# A minibinder at the strand edge of a HicA toxin

The surface covered by this binder was an exposed β-strand, flanked by a helix and by loops rich in histidine and basic residues. It belonged to a type II toxin-antitoxin system HicA family toxin from Sulfurimonas, and the 84-residue minibinder met it mainly with its first helix and third strand.

Target sequence: MSKHKDKIAKIFEHPISGNIDASRLVHALEHYGIEVDMTKKHRALLHFEAKEHSIALSHRNELSKDAVVKLRHFLEEVGLTPDNL

Starting binder: GKVEYVARVKYRDKDGIRRANAEFYVEKGDWEEVYRKIDEIEDELEKHGYEVLTYKLYDYGYVYYENPSFREADESFEEALRRQ

This is the structural model for those sequences.
């Protein structure tokens, strides 16, 4: 299982992981074709085929559990899940 | 220890959208300092009259070994600030 696939799989773990490091996750998202742009106020903007999502990041560049749940739903919506990778 | 980052800042000038690379060092894990460096870079571009849009941030090792196309910015940060 690739390092990138492992990072995506972590978004789908039970129980939900908090404080996931965004740097490695962003690399994995980009590997599978999601364009990621950073903005002011600690947000990452994700674009995949006409669909958009925004992730709030902490001052330590980490995702909260709430951000993980929302990202999971986005990944399911666009079909980029562990079963499809 | 110190980590070298490359930030590619996407901005708009009178002619369109451009990307400029800025490089800096911070202590590993010091994200407050990373964000402060990014704020400074954006502020300088905005003072020069550019509209900052977004940025991408990677450590130098990732850029060098895993994403070499990232280095294909239009210009360096210093070059962007020298243009009139």
């Amino acid at each position: 299982m690739s390092k990138h696939k492992d990072k995506i799989a972590k978004i789908f773990e039970h129980p939900i992981s908090g404080n996931i490091d965004a740097s490695r996750l962003v690399h994995a998202l980009e590997h599978y074709g999601i364009e990621v742009d950073m903005t002011k106020k600690h947000r990452a903007l994700l674009h995949f085929e006409a669909k958009e999502h925004s992730i709030a990041l902490s001052h330590r560049n980490e995702l909260s559990k709430d951000a993980v749940v929302k990202l999971r739903h986005f990944l399911e919506e666009v079909g980029l899940t562990p079963d499809n990778l | 220890g110190k980590v070298e980052y490359v930030a590619r800042v996407k901005y708009r000038d009178k002619d369109g959208i451009r990307r400029a690379n800025a490089e800096f060092y911070v202590e590993k894990g010091d994200w407050e300092e990373v964000y402060r460096k990014i704020d400074e870079i954006e502020d300088e571009l905005e003072k020069h009259g550019y509209e900052v849009l977004t940025y991408k941030l990677y450590d130098y090792g990732y850029v060098y070994y895993e994403n070499p196309s990232f280095r294909e910015a239009d210009e360096s940060f210093e070059e962007a600030l020298r243009r009139q």

All structures and effects on binding were computed, and none was tested by experiment. Each mutant was compared with the parent sequence, the best design up to that point, and its mutations were carried forward only if it ranked better.

## The acidic patch and the binder's scaffold

We began with E32Y/E42D/K56R. In the binder, Glu32 grazed target His59 and Glu42 lay against target Lys40. Lys56 formed salt bridges with the target's Glu30, Glu35 and Asp37 and hydrogen-bonded to the backbone of Val36. The mutant ranked far worse. It could not be placed reliably on the target, and no single mutation could be blamed.

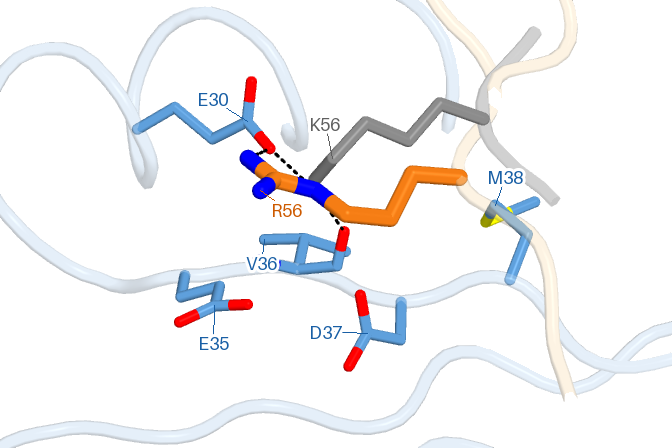
K56R is shown near target Glu30, Glu35 and Asp37, with the old side chain gray, the new one orange and target residues blue. In every panel, a dashed line is a polar contact in that particular model; the description keeps to bonds found in a majority of the models.

K2L/G61D/F77L changed the binder's first strand, second helix and fourth helix, at positions with no steady hold on the target. Predicted binding was improved, and this became the parent sequence. The new residues made no lasting contact either, so the gain may have arisen within the binder's own fold.

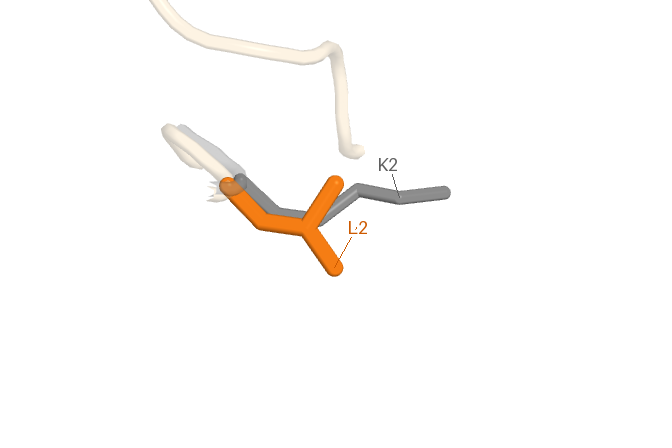
K2L is shown, with no target residue near enough to draw.

T54Y replaced a threonine on the binder's third strand that rested against target Asp37. By the score, it was far inferior. The tyrosine kept that contact and also reached the target's Thr39 and Leu45. Touching more of the target was no guarantee of a better fit, and the ring may have been too bulky beside the paired strands.

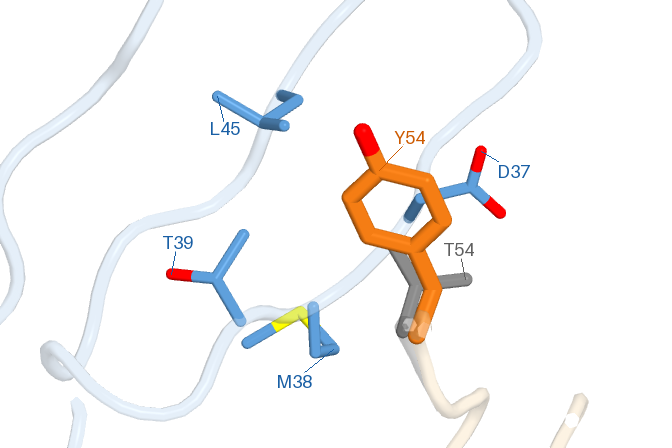
T54Y is shown with target Asp37, Met38, Thr39 and Leu45.

E72R reversed a charge on the binder's third helix, where the glutamate had no regular partner on the target. Predicted binding was sharply reduced. The arginine found no partner either, leaving the loss unexplained by contacts.

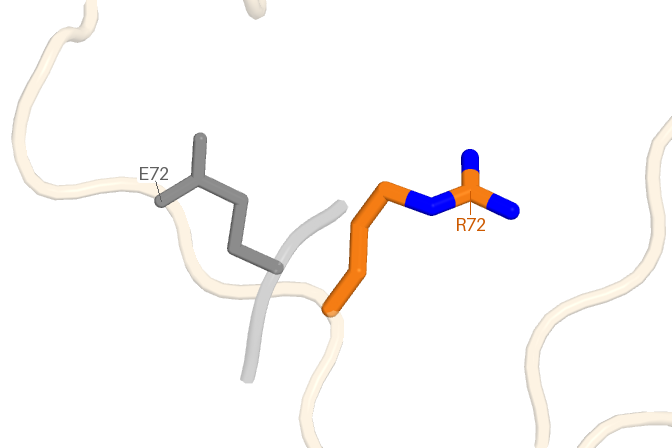
E72R is shown, with no target residue within drawing range.

## The target's helix and the Lys40 loop

Tyr62, on the binder's second helix, leaned on target His27, and Y62S removed its ring. This mutant ranked much worse. Serine only brushed His27, and binder Tyr58 lost its hydrogen bond to target Glu30. The ring probably both covered the histidine and steadied the nearby tyrosine.

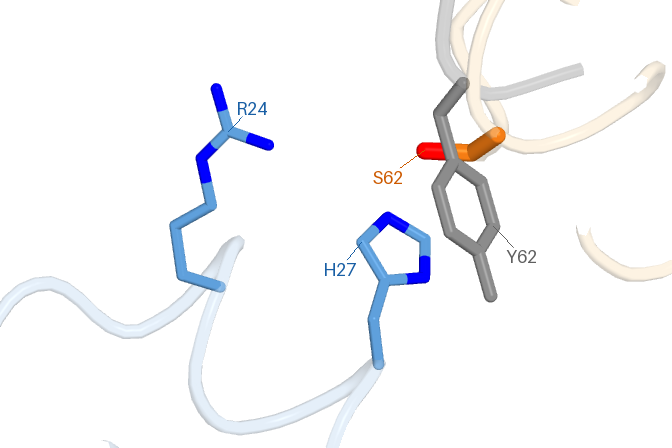
Y62S is shown beside target Arg24 and His27.

E42M changed the glutamate on the binder's first helix that lay along target Lys40. Predicted binding was greatly improved, and the mutation joined the parent sequence. Methionine still rested on Lys40, while binder Val52 now met it too. Binder Ile38 settled against target His42, and binder Asp39 hydrogen-bonded to that histidine.

The glutamate had made no salt bridge here, a job done by binder Glu46. Much of a lysine side chain is hydrocarbon, so a flexible nonpolar neighbor probably suited that stretch better and let the helix sit closer.

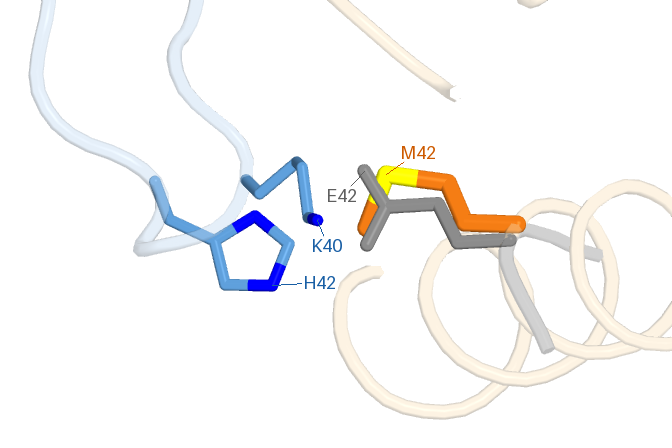
E42M is shown with target Lys40 and His42.

Next came Y35F/K56R/Y58F. Binder Tyr35 contacted the target's His42 and His59 and hydrogen-bonded to Asn61. Lys56 now bridged target Glu30 and Asp37 and still bonded to the Val36 backbone, while Tyr58 lay on target His27 and bonded to Glu30. The combination ranked worse.

Phe35 touched His42 and Asn61 without the hydrogen bond, and Phe58 only skimmed His27. Arg56 kept Glu30 and bonded to His27, but gave up Asp37 and Val36. Binder Tyr55 gained a contact with target Thr39. The lost polar contacts were a plausible cause, though their shares could not be separated.

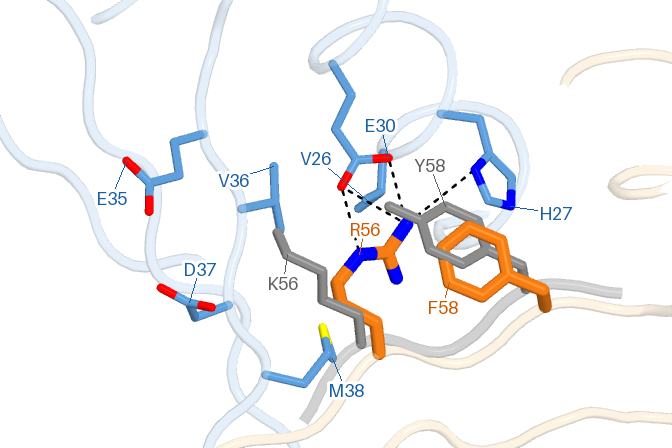
K56R and Y58F are shown with target His27, Glu30, Val36, Asp37 and their neighbors.

Y35E put an acid in place of the binder ring that touched target His42, His59 and Asn61. It was markedly inferior by the score. The glutamate contacted and hydrogen-bonded to His42 alone, and the binder's Ile38, Asp39 and Tyr55 each lost an interaction with that histidine. A small, charged side chain apparently could not support the surrounding packing as the ring had.

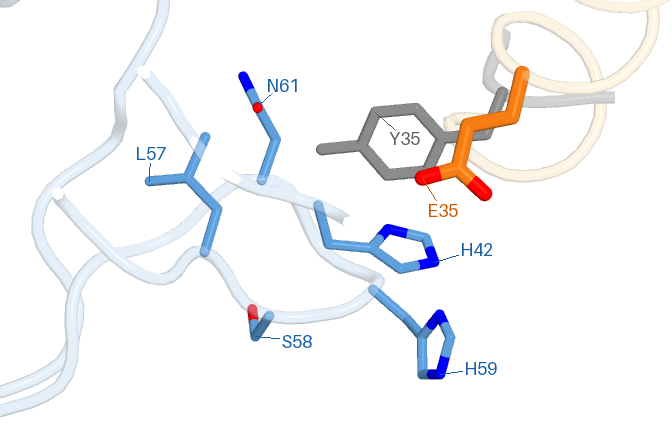
Y35E is shown among target His42, Leu57, Ser58, His59 and Asn61.

With E46Y, the binder exchanged its salt-bridge partner for target Lys40 for a tyrosine. Predicted binding fell steeply. Tyr46 made no stable contact, binder Val52 left Lys40, and binder Ile38 and Asp39 left target His42. The charge pair had probably anchored the loop against the binder's helix.

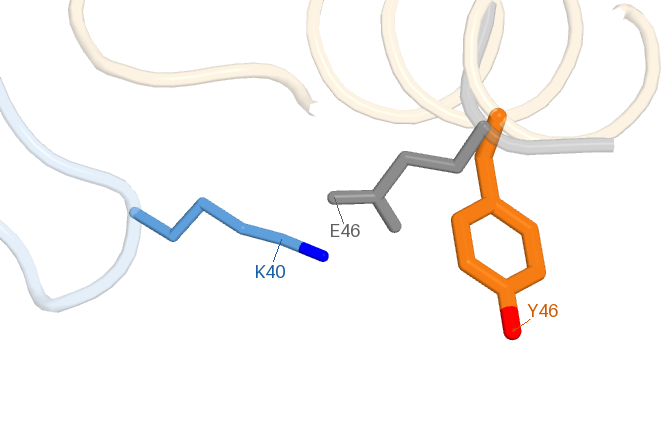
E46Y is shown next to target Lys40.

## The paired strands and the loops around His42 and Asn61

K56Y replaced the binder lysine that linked target Glu30, Asp37 and the Val36 backbone. It ranked far below the parent sequence. The model offered no dependable bound arrangement, plausibly because a bulky neutral ring could not satisfy the acidic patch.

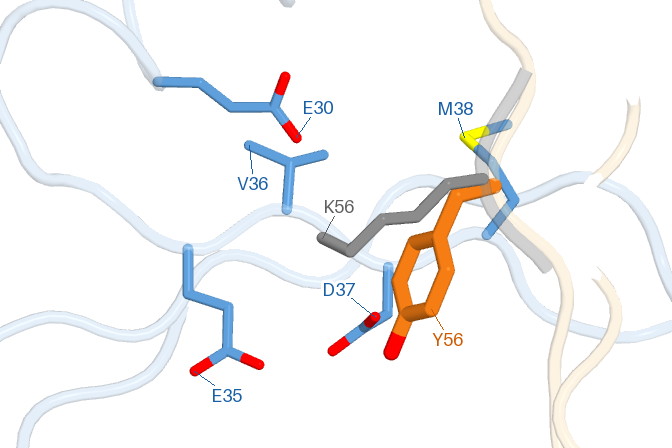
K56Y is laid onto the parent's pose, near target Glu30, Glu35, Val36 and Asp37.

Y35E/K56N/Y62D altered the binder's contacts with the target's His42 and His59 loops, acidic patch and His27, respectively. Predicted binding was heavily reduced. The binder's position became uncertain, which was consistent with the earlier losses at each of these sites.

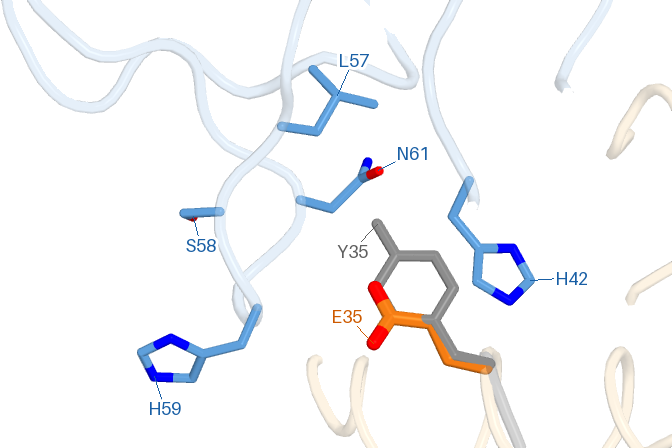
Y35E is laid onto the parent's pose, near target His42, His59 and Asn61.

In M42Q/Y55W/K56Y, the binder residues changed were the methionine on target Lys40, the lysine at the acidic patch, and Tyr55. That tyrosine paired backbone to backbone with target Met38, lay against Met38 and His42, and hydrogen-bonded to His42. The mutant was far inferior by the score. No trustworthy complex emerged, but K56Y had done that alone, so little was learned about the other mutations.

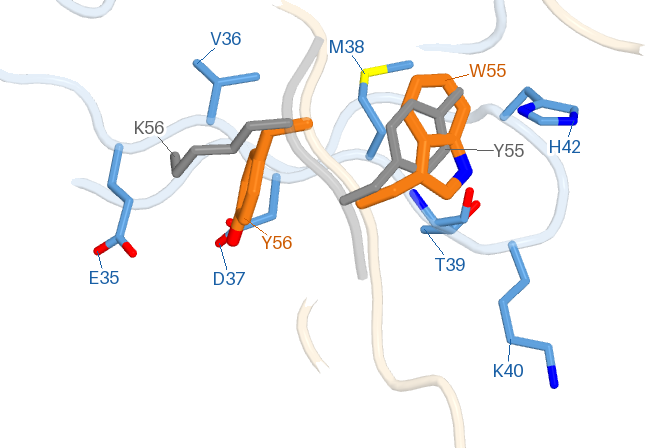
K56Y and Y55W are laid onto the parent's pose, along target Glu35 to Lys40 and His42.

W31R/Y35R/E46F lay wholly in the binder's first helix. Trp31 rested on the target's Ser23, Arg60 and Asn61, Tyr35 on His42 and His59, and Glu46 paired with Lys40. The ranking was much worse, and the docking could not be trusted. Added positive charge near Arg60, lost rings and the missing salt bridge could all have contributed.

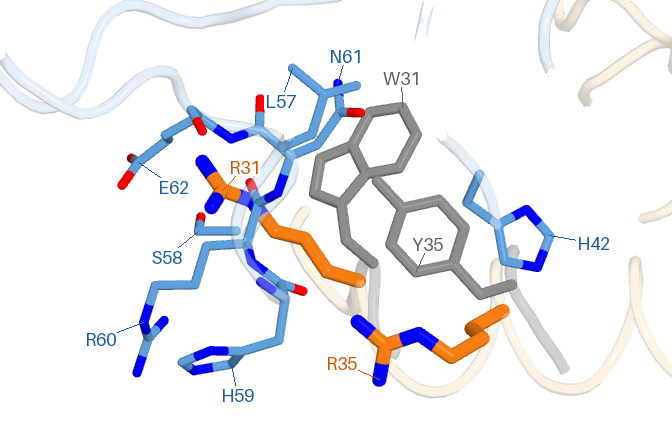
Y35R and W31R are laid onto the parent's pose, near target His42, His59, Arg60 and Asn61.

Y35F on its own removed just the hydroxyl from the binder tyrosine that touched target His42 and His59 and bonded to Asn61. Predicted binding was essentially unchanged, and the parent sequence kept its tyrosine. Phenylalanine lay against His42 and Asn61 with no hydrogen bond, suggesting that the ring mattered more than the hydroxyl. The loss with Y35F/K56R/Y58F therefore probably came from one or both of the other mutations.

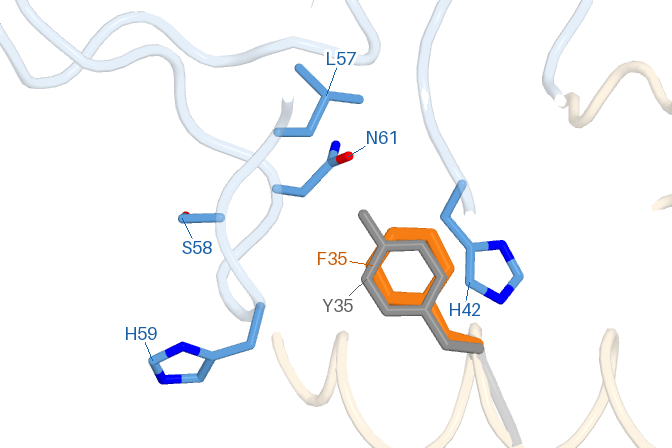
Y35F is shown among target His42, Leu57, Ser58, His59 and Asn61.

For E32L/D39Y/T54H, the original binder residues were Glu32, which grazed target His59, Asp39, which bonded to His42, and Thr54, which touched Asp37 and Met38. This mutant ranked far worse.

Leu32 stayed marginal, and His54 kept only Asp37. Tyr39 lay against the target's Lys40 and His42 and bonded to the Lys40 backbone, while binder Asp43 gained a salt bridge to Lys40 and Tyr55 reached target Thr39. However, binder Ile38 and Val52 lost their packing, and Tyr55 its bond to His42. The larger residues may have displaced a better arrangement, but their effects were not isolated.

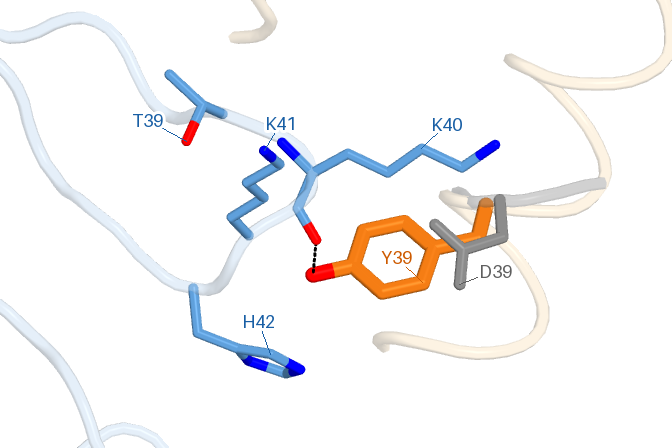
D39Y is shown with target Thr39, Lys40, Lys41 and His42.

K56A cut back the binder lysine that reached target Glu30, Asp37 and the Val36 backbone. Predicted binding was greatly reduced. Alanine held no steady contact and the binder shifted, with Trp31 leaving target Arg60, and Ile38 and Asp39 leaving target His42. New bonds from binder Asp39, Asp43 and Thr54 did not compensate. Since removing bulk hurt as well, the lysine's charge and reach probably fixed the binder's position.

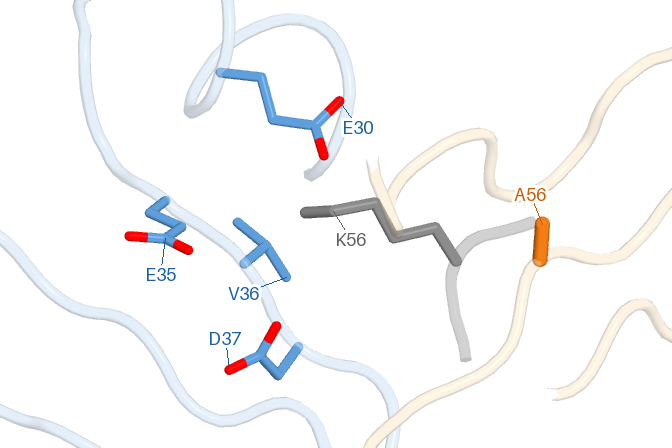
K56A is shown with target Glu30, Glu35, Val36 and Asp37.

## The interface as a whole

The best design carried K2L/E42M/G61D/F77L. It ranked far better than the start, and its interface was predicted with confidence.

Final binder: GLVEYVARVKYRDKDGIRRANAEFYVEKGDWEEVYRKIDEIMDELEKHGYEVLTYKLYDYDYVYYENPSFREADESLEEALRRQ

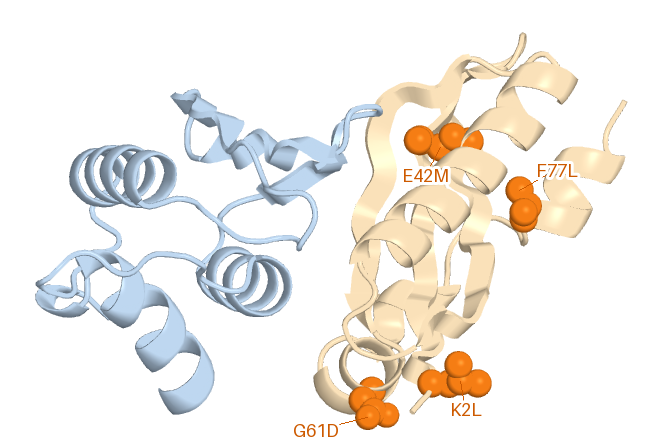
The final complex is shown with the target pale blue, the binder pale orange and the mutated side chains as orange spheres.

Along the target's strand, the predictions favored backbone pairing between binder Tyr55 and target Met38, a compact threonine at binder position 54, and lysine at 56 facing the target's Glu30 and Asp37. For target Lys40, they favored nonpolar methionine at binder position 42 and glutamate at 46 to pair with the charge. Binder Ile38, Asp39 and Tyr55 gathered around target His42.

Aromatic rings were favored on the flanks: tyrosine or phenylalanine at binder position 35 against target His42 and Asn61, and tyrosine at 62 against target His27. Binder Trp31 and Tyr58 also contacted these flanks, though neither was changed alone.

The predictions argued against replacing binder Lys56 or Glu46, trading the rings at 35 or 62 for small polar groups, putting a large ring at 54, or placing arginine at 72, and against gaining new contacts at the expense of the packing around target Lys40 and His42.